A phenylalanine flanked by leucines gives the site on this bacterial OsmC-like protein a hydrophobic patch, next to a more polar region where a loop runs into a helix. The binder is a nanobody. All structures and binding outcomes described here come from computation, and none has been measured.

Target sequence: MGKFSNIGDEPAGLLGTDTGMSPTEYIMQALAGCYTATLTMMAAEKGIDLDGIELDLNFDIDLNGFLGLNSTVRKGAKSIRVDVHLTSKTASREELEALVSEMKNTSPIHDTLANPVEMITRLV

Starting nanobody: EVQLVESGGGVVQPGGSLRLSCVASRISIRYAFMAWYRQTPGNQRDWLATIDNNEQIVYADSVKGRFTVSRDNAKNTVYLQMNSLRPEDTALYYCRDLLRYYWGQGTLVTVSS

Structure prediction before any mutation:
Amino acid sequence: MGKFSNIGDEPAGLLGTDTGMSPTEYIMQALAGCYTATLTMMAAEKGIDLDGIELDLNFDIDLNGFLGLNSTVRKGAKSIRVDVHLTSKTASREELEALVSEMKNTSPIHDTLANPVEMITRLV
Amino acid sequence: EVQLVESGGGVVQPGGSLRLSCVASRISIRYAFMAWYRQTPGNQRDWLATIDNNEQIVYADSVKGRFTVSRDNAKNTVYLQMNSLRPEDTALYYCRDLLRYYWGQGTLVTVSS
């Protein structure tokens, strides 16, 4: 897994930051990067020849919670859906499915997003 | 550098229609939650509608059934189709990127009786 260093842009204070991603986009890119690296590593360990990896990610939110229109609906995502497209000349469908299943058990970003994480925030 | 530029405002008779556009530059709206607001002199900006990254939409009651939001991510553009316009729809119309807190400069819609 590669090293990620990401300093988020302040909208008002960072003129010229023309590639600033939306906060949800940063989450999706982090997950996609972790999944891709994990699949690549595991395929190599198993001798599986992957010719391509393509991920389509969706951040599903209920706008009634997000907008504060219904206080019983969470503000954050209901789900994150990832469609994984793997290309291989030699691997069976069953092998590719097992690879994706094991990827989900191996990815630290998957685990971070799928489980509660203690959030510690303070003004300094 | 980041800009949201609204266009398509103008003068229209009651019952008429207008289509507003909001073009983003220097950012992509592909994963953005985009909203439309309007403002009359002396008042706060009123929220009208939000469209999320998956094209789910919520409208304010005051415009539901008359206004429609859509997006074209390939053109980096959000649209507001306004039908059955009334004099009370006269306002400066803004688009907004909700998560990054950008505002456009607005486009004026005048519905003259």

Numbering is sequential along each chain and follows no antibody scheme. At the start, binder Phe33, Trp47, Thr50, Asp52, Val58 and Leu99 cover the patch formed by target Ile61, Leu63, Phe66, Leu67 and Leu69. Binder Tyr31 and Arg100 meet the target between Gly20 and Glu25, while binder Asn54 hydrogen-bonds to a target strand.

## Mutant 1: T50A

T50A, in CDR2, is superior to the starting design by the score. Threonine rests against target Leu63 and Leu67, which alanine only grazes. Elsewhere, binder Asn53 gains a hydrogen bond to the backbone of target Phe59, and binder Leu98 meets target Phe66. The smaller side chain may let its neighbours settle closer. The edit is carried forward.

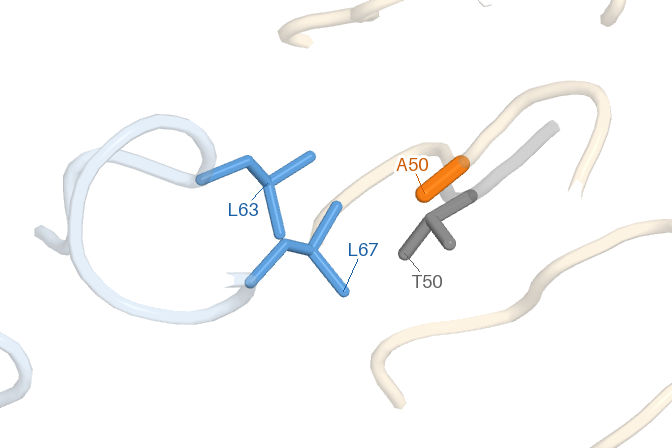
T50A beside target Leu63 and Leu67, with the old side chain gray, the new one orange and target residues blue. Throughout, dashed lines are the polar contacts of just the one model drawn; the text goes by what most predictions agree on, which may be fewer bonds.

## Mutant 2: Y31D+I51Q

Y31D+I51Q is inferior to the best design so far. In CDR1, Tyr31 lies against target Glu25 and Met28, whereas aspartate finds no lasting partner, perhaps repelled by Glu25. Binder position 51 hardly reaches target Leu63 either way. The nanobody shifts, gaining hydrogen bonds through Gln56 but losing those to target Phe59 and Asp60.

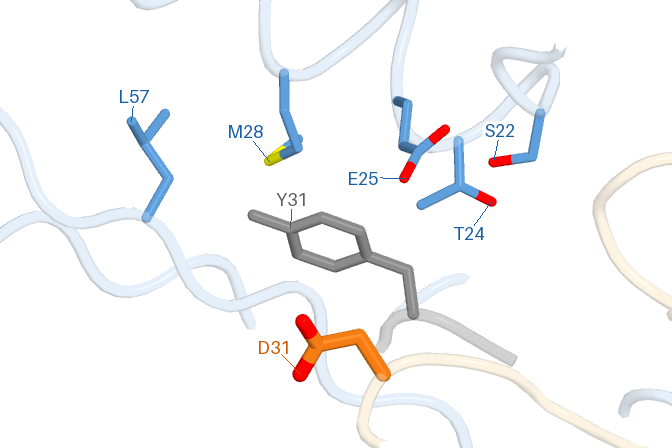
Y31D near target Thr24, Glu25 and Met28.

## Mutant 3: N54Y+L99V

By the score, N54Y+L99V is far inferior. Binder Asn54 hydrogen-bonds to target Asp60, and Leu99 in CDR3 contacts target Pro23, Thr24 and Phe66. The mutant cannot be placed reliably. Tyrosine may be too bulky or valine too short, but their effects cannot be separated.

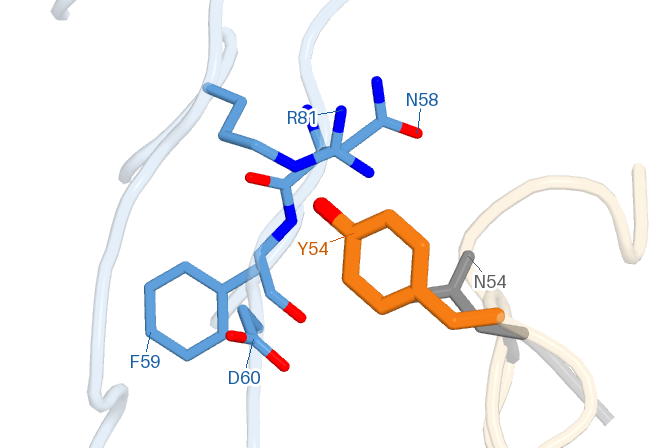
N54Y with target Asn58, Phe59, Asp60 and Arg81.

## Mutant 4: D52E+R100K

D52E+R100K is also far inferior. Binder Asp52 sits against target Ile61 and Leu63, while Arg100 in CDR3 hydrogen-bonds to the backbone of target Gly20 and lies along Met21 and Ser22. Both edits preserve charge, yet no dependable complex emerges, suggesting that side-chain shape matters.

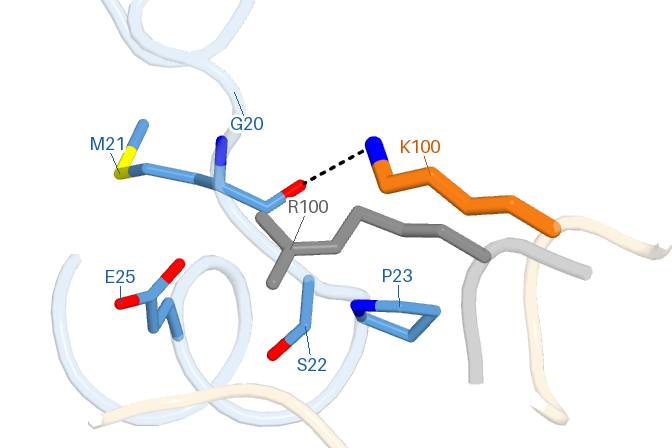
R100K beside target Gly20, Met21 and Ser22.

## Mutant 5: R100K

On its own, R100K is far inferior by the score, and the binding geometry is uncertain. Lysine lacks arginine's flat guanidinium group, which this version of the binder may need to hold the target loop at Gly20.

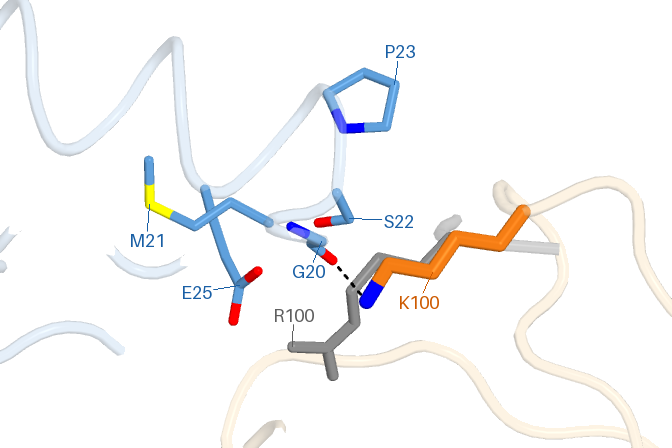
R100K with target Gly20 through Pro23 and Glu25.

## Mutant 6: V58H

V58H, in CDR2, proves far inferior. Valine nestles against target Leu63 and Leu69, and with histidine no convincing arrangement is found. A larger, polar ring probably suits these leucines poorly.

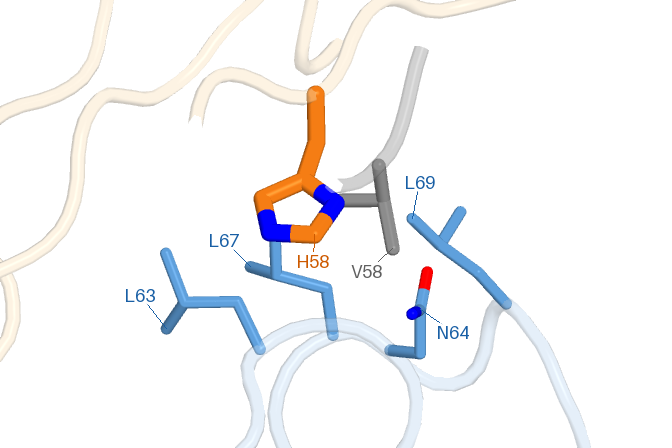
V58H near target Leu63, Asn64, Leu67 and Leu69.

## Mutant 7: Y31S+L98I

The score rates Y31S+L98I inferior. Ser31 hydrogen-bonds to target Glu25 but gives up tyrosine's contact with Met28. In CDR3, Ile98 only brushes target Phe66 and Leu67, where leucine fits closely. Binder Arg100 gains a salt bridge to target Glu25, while binder Asn53 loses its hydrogen bond. The new polar contacts apparently do not repay the losses.

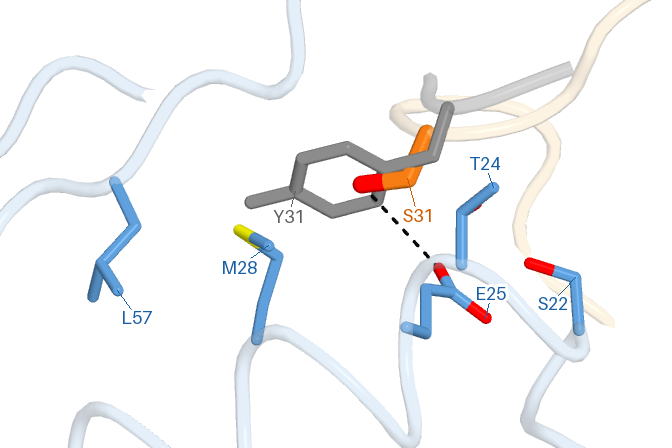
Y31S with target Thr24, Glu25 and Met28.

## Mutant 8: I51Y+L98Y

I51Y+L98Y comes out far inferior, with no trustworthy placement. Binder Ile51 scarcely meets target Leu63, whereas binder Leu98 engages target Phe66 and Leu67. Tyrosine could crowd that patch at position 98 or disturb CDR2 at position 51.

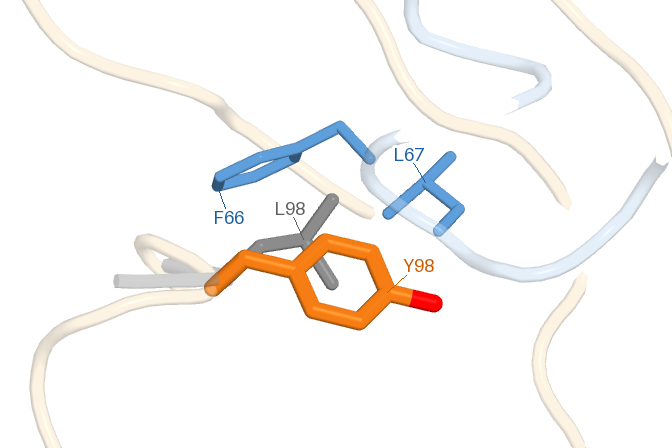
L98Y beside target Phe66 and Leu67.

## Mutant 9: A32S+A50T

A32S+A50T is inferior to the best design so far. Position 32 in CDR1 has no persistent target contact before or after. Restoring Thr50 restores closer contact with target Leu63 and Leu67. The result agrees with the earlier preference for alanine, although Ser32 may contribute.

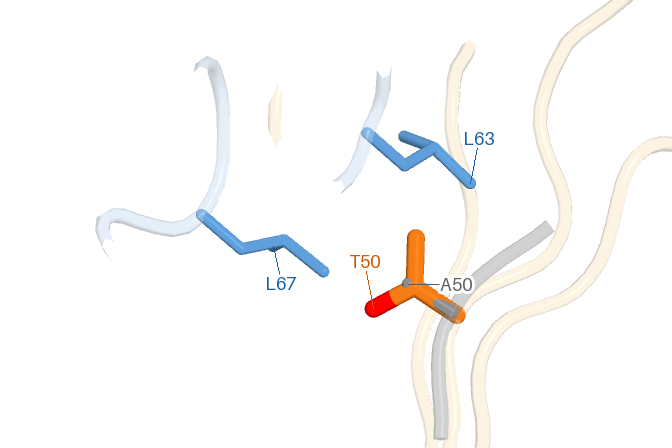
A50T against target Leu63 and Leu67.

## Mutant 10: Y31W

With Y31W, the design is inferior by the score. Tryptophan keeps tyrosine's contacts with target Glu25 and Met28 and extends to Leu57 and Asn58. These broader contacts do not explain the decline.

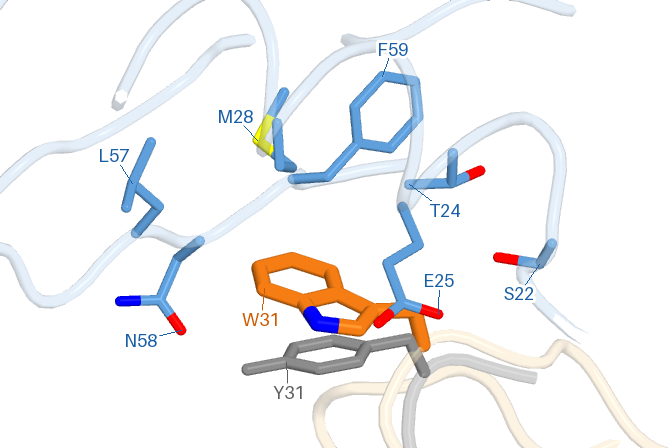
Y31W among target Glu25, Met28, Leu57 and Asn58.

## Mutant 11: F33Y+N54H

F33Y+N54H is far inferior and leaves the complex unresolved. Phe33 in CDR1 sits among target Phe59, Ile61 and Phe66, where an added hydroxyl could be costly to bury. Histidine may also fail to reproduce the bond from binder Asn54 to target Asp60. Either edit could be responsible.

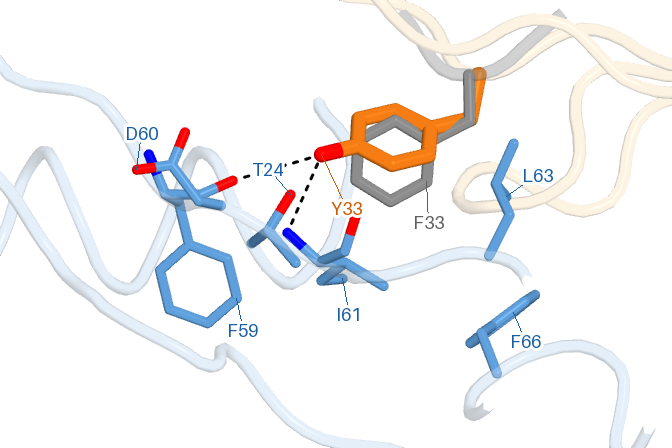
F33Y with target Phe59, Ile61 and Phe66.

## Mutant 12: N53G

N53G, in CDR2, gives an inferior design. Glycine loses asparagine's hydrogen bond to the backbone of target Phe59 and may loosen the binder loop. Binder Gln56 picks up contacts with target Ile61 and Asp62, apparently without compensating.

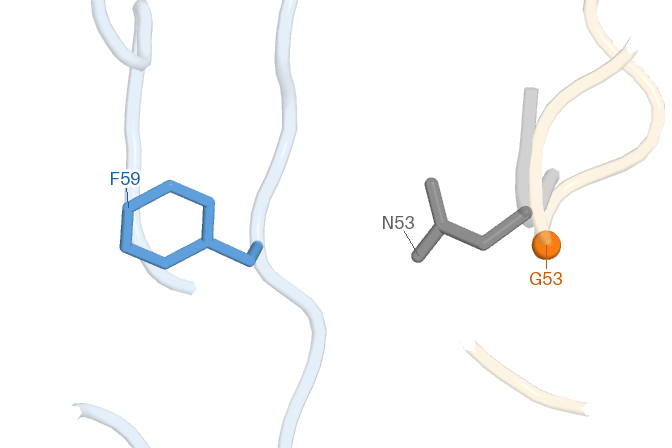
N53G next to target Phe59.

## Mutant 13: R100N

By the score, R100N is far inferior, and its docking is unreliable. Asparagine is uncharged and much shorter than arginine, so it probably cannot reach the backbone of target Gly20 or lie along Met21 and Ser22.

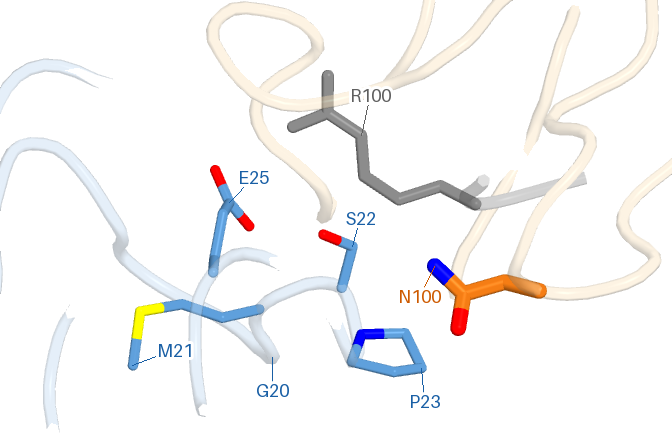
R100N near target Gly20, Met21 and Ser22.

## Mutant 14: D52S+L99Q

D52S+L99Q is superior by the score. Ser52 keeps aspartate's contact with target Leu63 but releases Ile61. Gln99 gives up leucine's contact with target Phe66, lies against Ser22 and Pro23, and hydrogen-bonds to both the backbone and side chain of Thr24. Binder Asn54 and Gln56 gain bonds to target Asn58 and Asp62, respectively.

An amide plausibly suits the exposed polar groups at the start of the target helix, while serine removes a charge from beside the hydrophobic patch. Neither edit is tested alone, and both are carried forward.

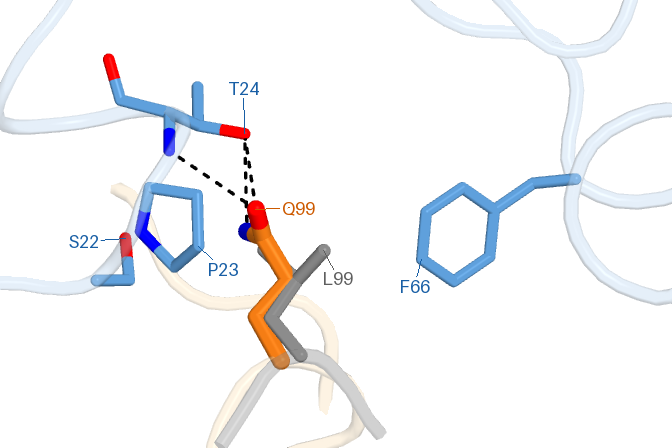
L99Q with target Ser22, Pro23, Thr24 and Phe66.

## Mutant 15: Y31H+R100K

Y31H+R100K is superior to the best design so far, and both edits are kept. His31 preserves tyrosine's contacts with target Glu25 and Met28. Lys100 retains the bond to target Gly20 and the contact with Ser22, but loses Met21 and arginine's salt bridge to Glu25. Binder Phe33 now also meets target Thr24.

R100K was very damaging earlier, so its effect seems to depend on its surroundings, which now include His31, Ser52 and Gln99 of the binder. The contacts alone do not explain the gain.

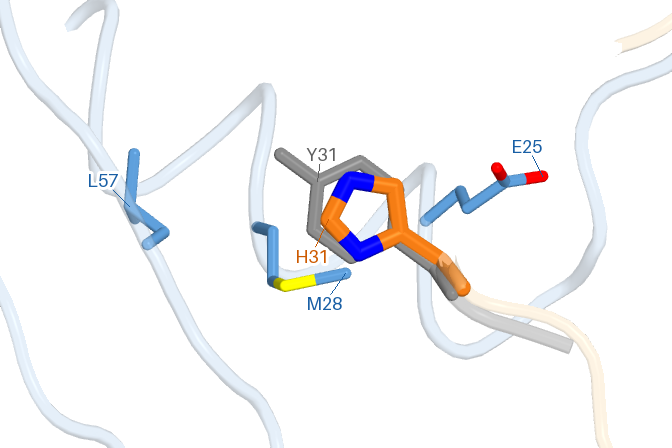
Y31H beside target Glu25, Met28 and Leu57.

## Mutant 16: S28Y+H31M

The pair S28Y+H31M, both in CDR1, is inferior. Tyr28 loses serine's faint contact with target Glu25. Met31 keeps histidine's partners, target Glu25 and Met28, and adds Gly2. A compact polar ring may suit position 31 better, but the tyrosine could equally be at fault.

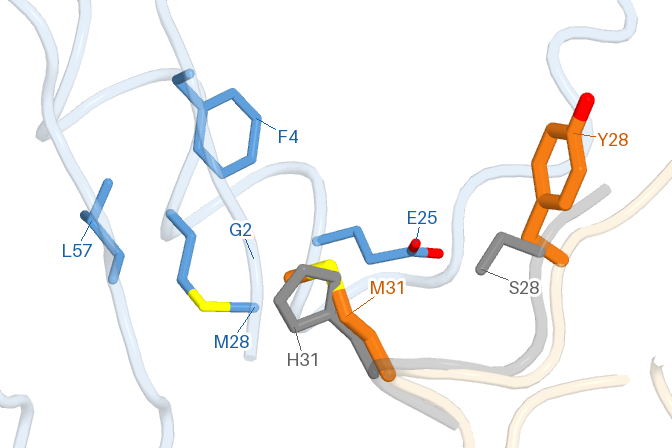
H31M and S28Y with target Gly2, Glu25 and Met28.

## Mutant 17: V58M

V58M is inferior by the score. Methionine retains target Leu63 and Leu69 and reaches Asn64, but the binder's framework Trp47 loses target Leu67 and Leu69. The longer chain may displace that packing, a loss that a new salt bridge from binder Arg30 to target Asp56 does not appear to offset.

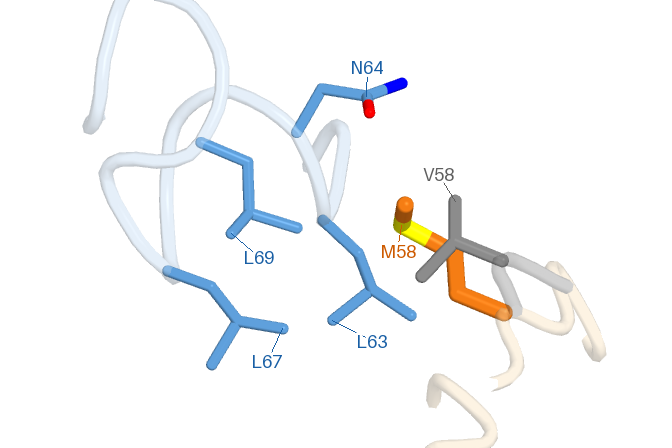
V58M among target Leu63, Asn64, Leu67 and Leu69.

## Mutant 18: S52V+N53Y

S52V+N53Y turns out far inferior, without a well-defined complex. Binder Ser52 touches target Leu63, and binder Asn53 bonds to the backbone of target Phe59. Two bulkier neighbours may crowd CDR2 away from the target strand.

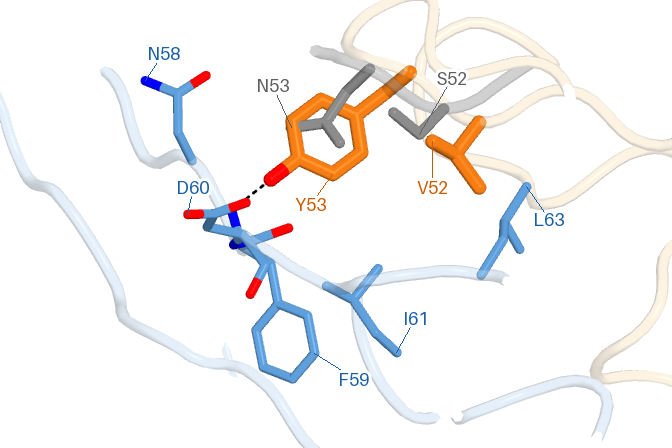
N53Y and S52V near target Phe59, Ile61 and Leu63.

## What this target wants

The best design overall is mutant 15, which carries Y31H+T50A+D52S+L99Q+R100K and is far superior to the start by the score.

Final nanobody: EVQLVESGGGVVQPGGSLRLSCVASRISIRHAFMAWYRQTPGNQRDWLAAISNNEQIVYADSVKGRFTVSRDNAKNTVYLQMNSLRPEDTALYYCRDLQKYYWGQGTLVTVSS

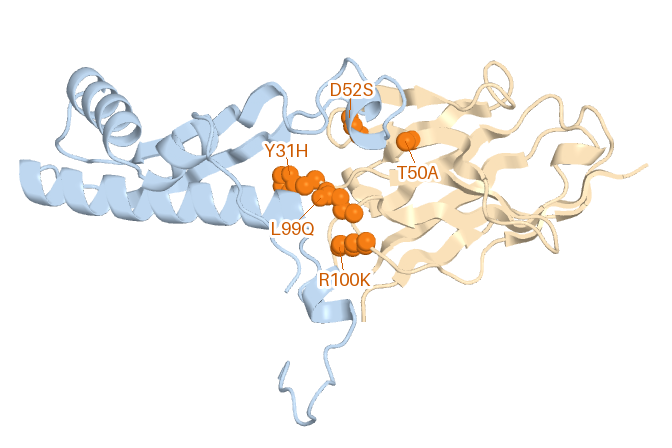
The final complex, with the target pale blue, the binder pale orange and side chains that differ from the start as orange spheres.

The predictions favor hydrophobic cover for the patch around target Phe66, supplied by binder Phe33, Trp47, Val58 and Leu98, with small residues at positions 50 and 52. Along target Asn58 to Asp62, they favor hydrogen bonds from the amides of binder Asn53, Asn54 and Gln56. From target Gly20 to Met28, the preferred binder combination is a modest ring at 31, glutamine at 99 and a long, positive side chain at 100, where lysine succeeds only alongside other edits.

The predictions argue against enlarging binder Val58, shortening position 100 to asparagine, removing the Asn53 side chain or placing tryptophan at 31. New aromatic residues in CDR2 also fare badly, although most are tested in pairs. Across this site, a close fit appears to matter more than additional contacts.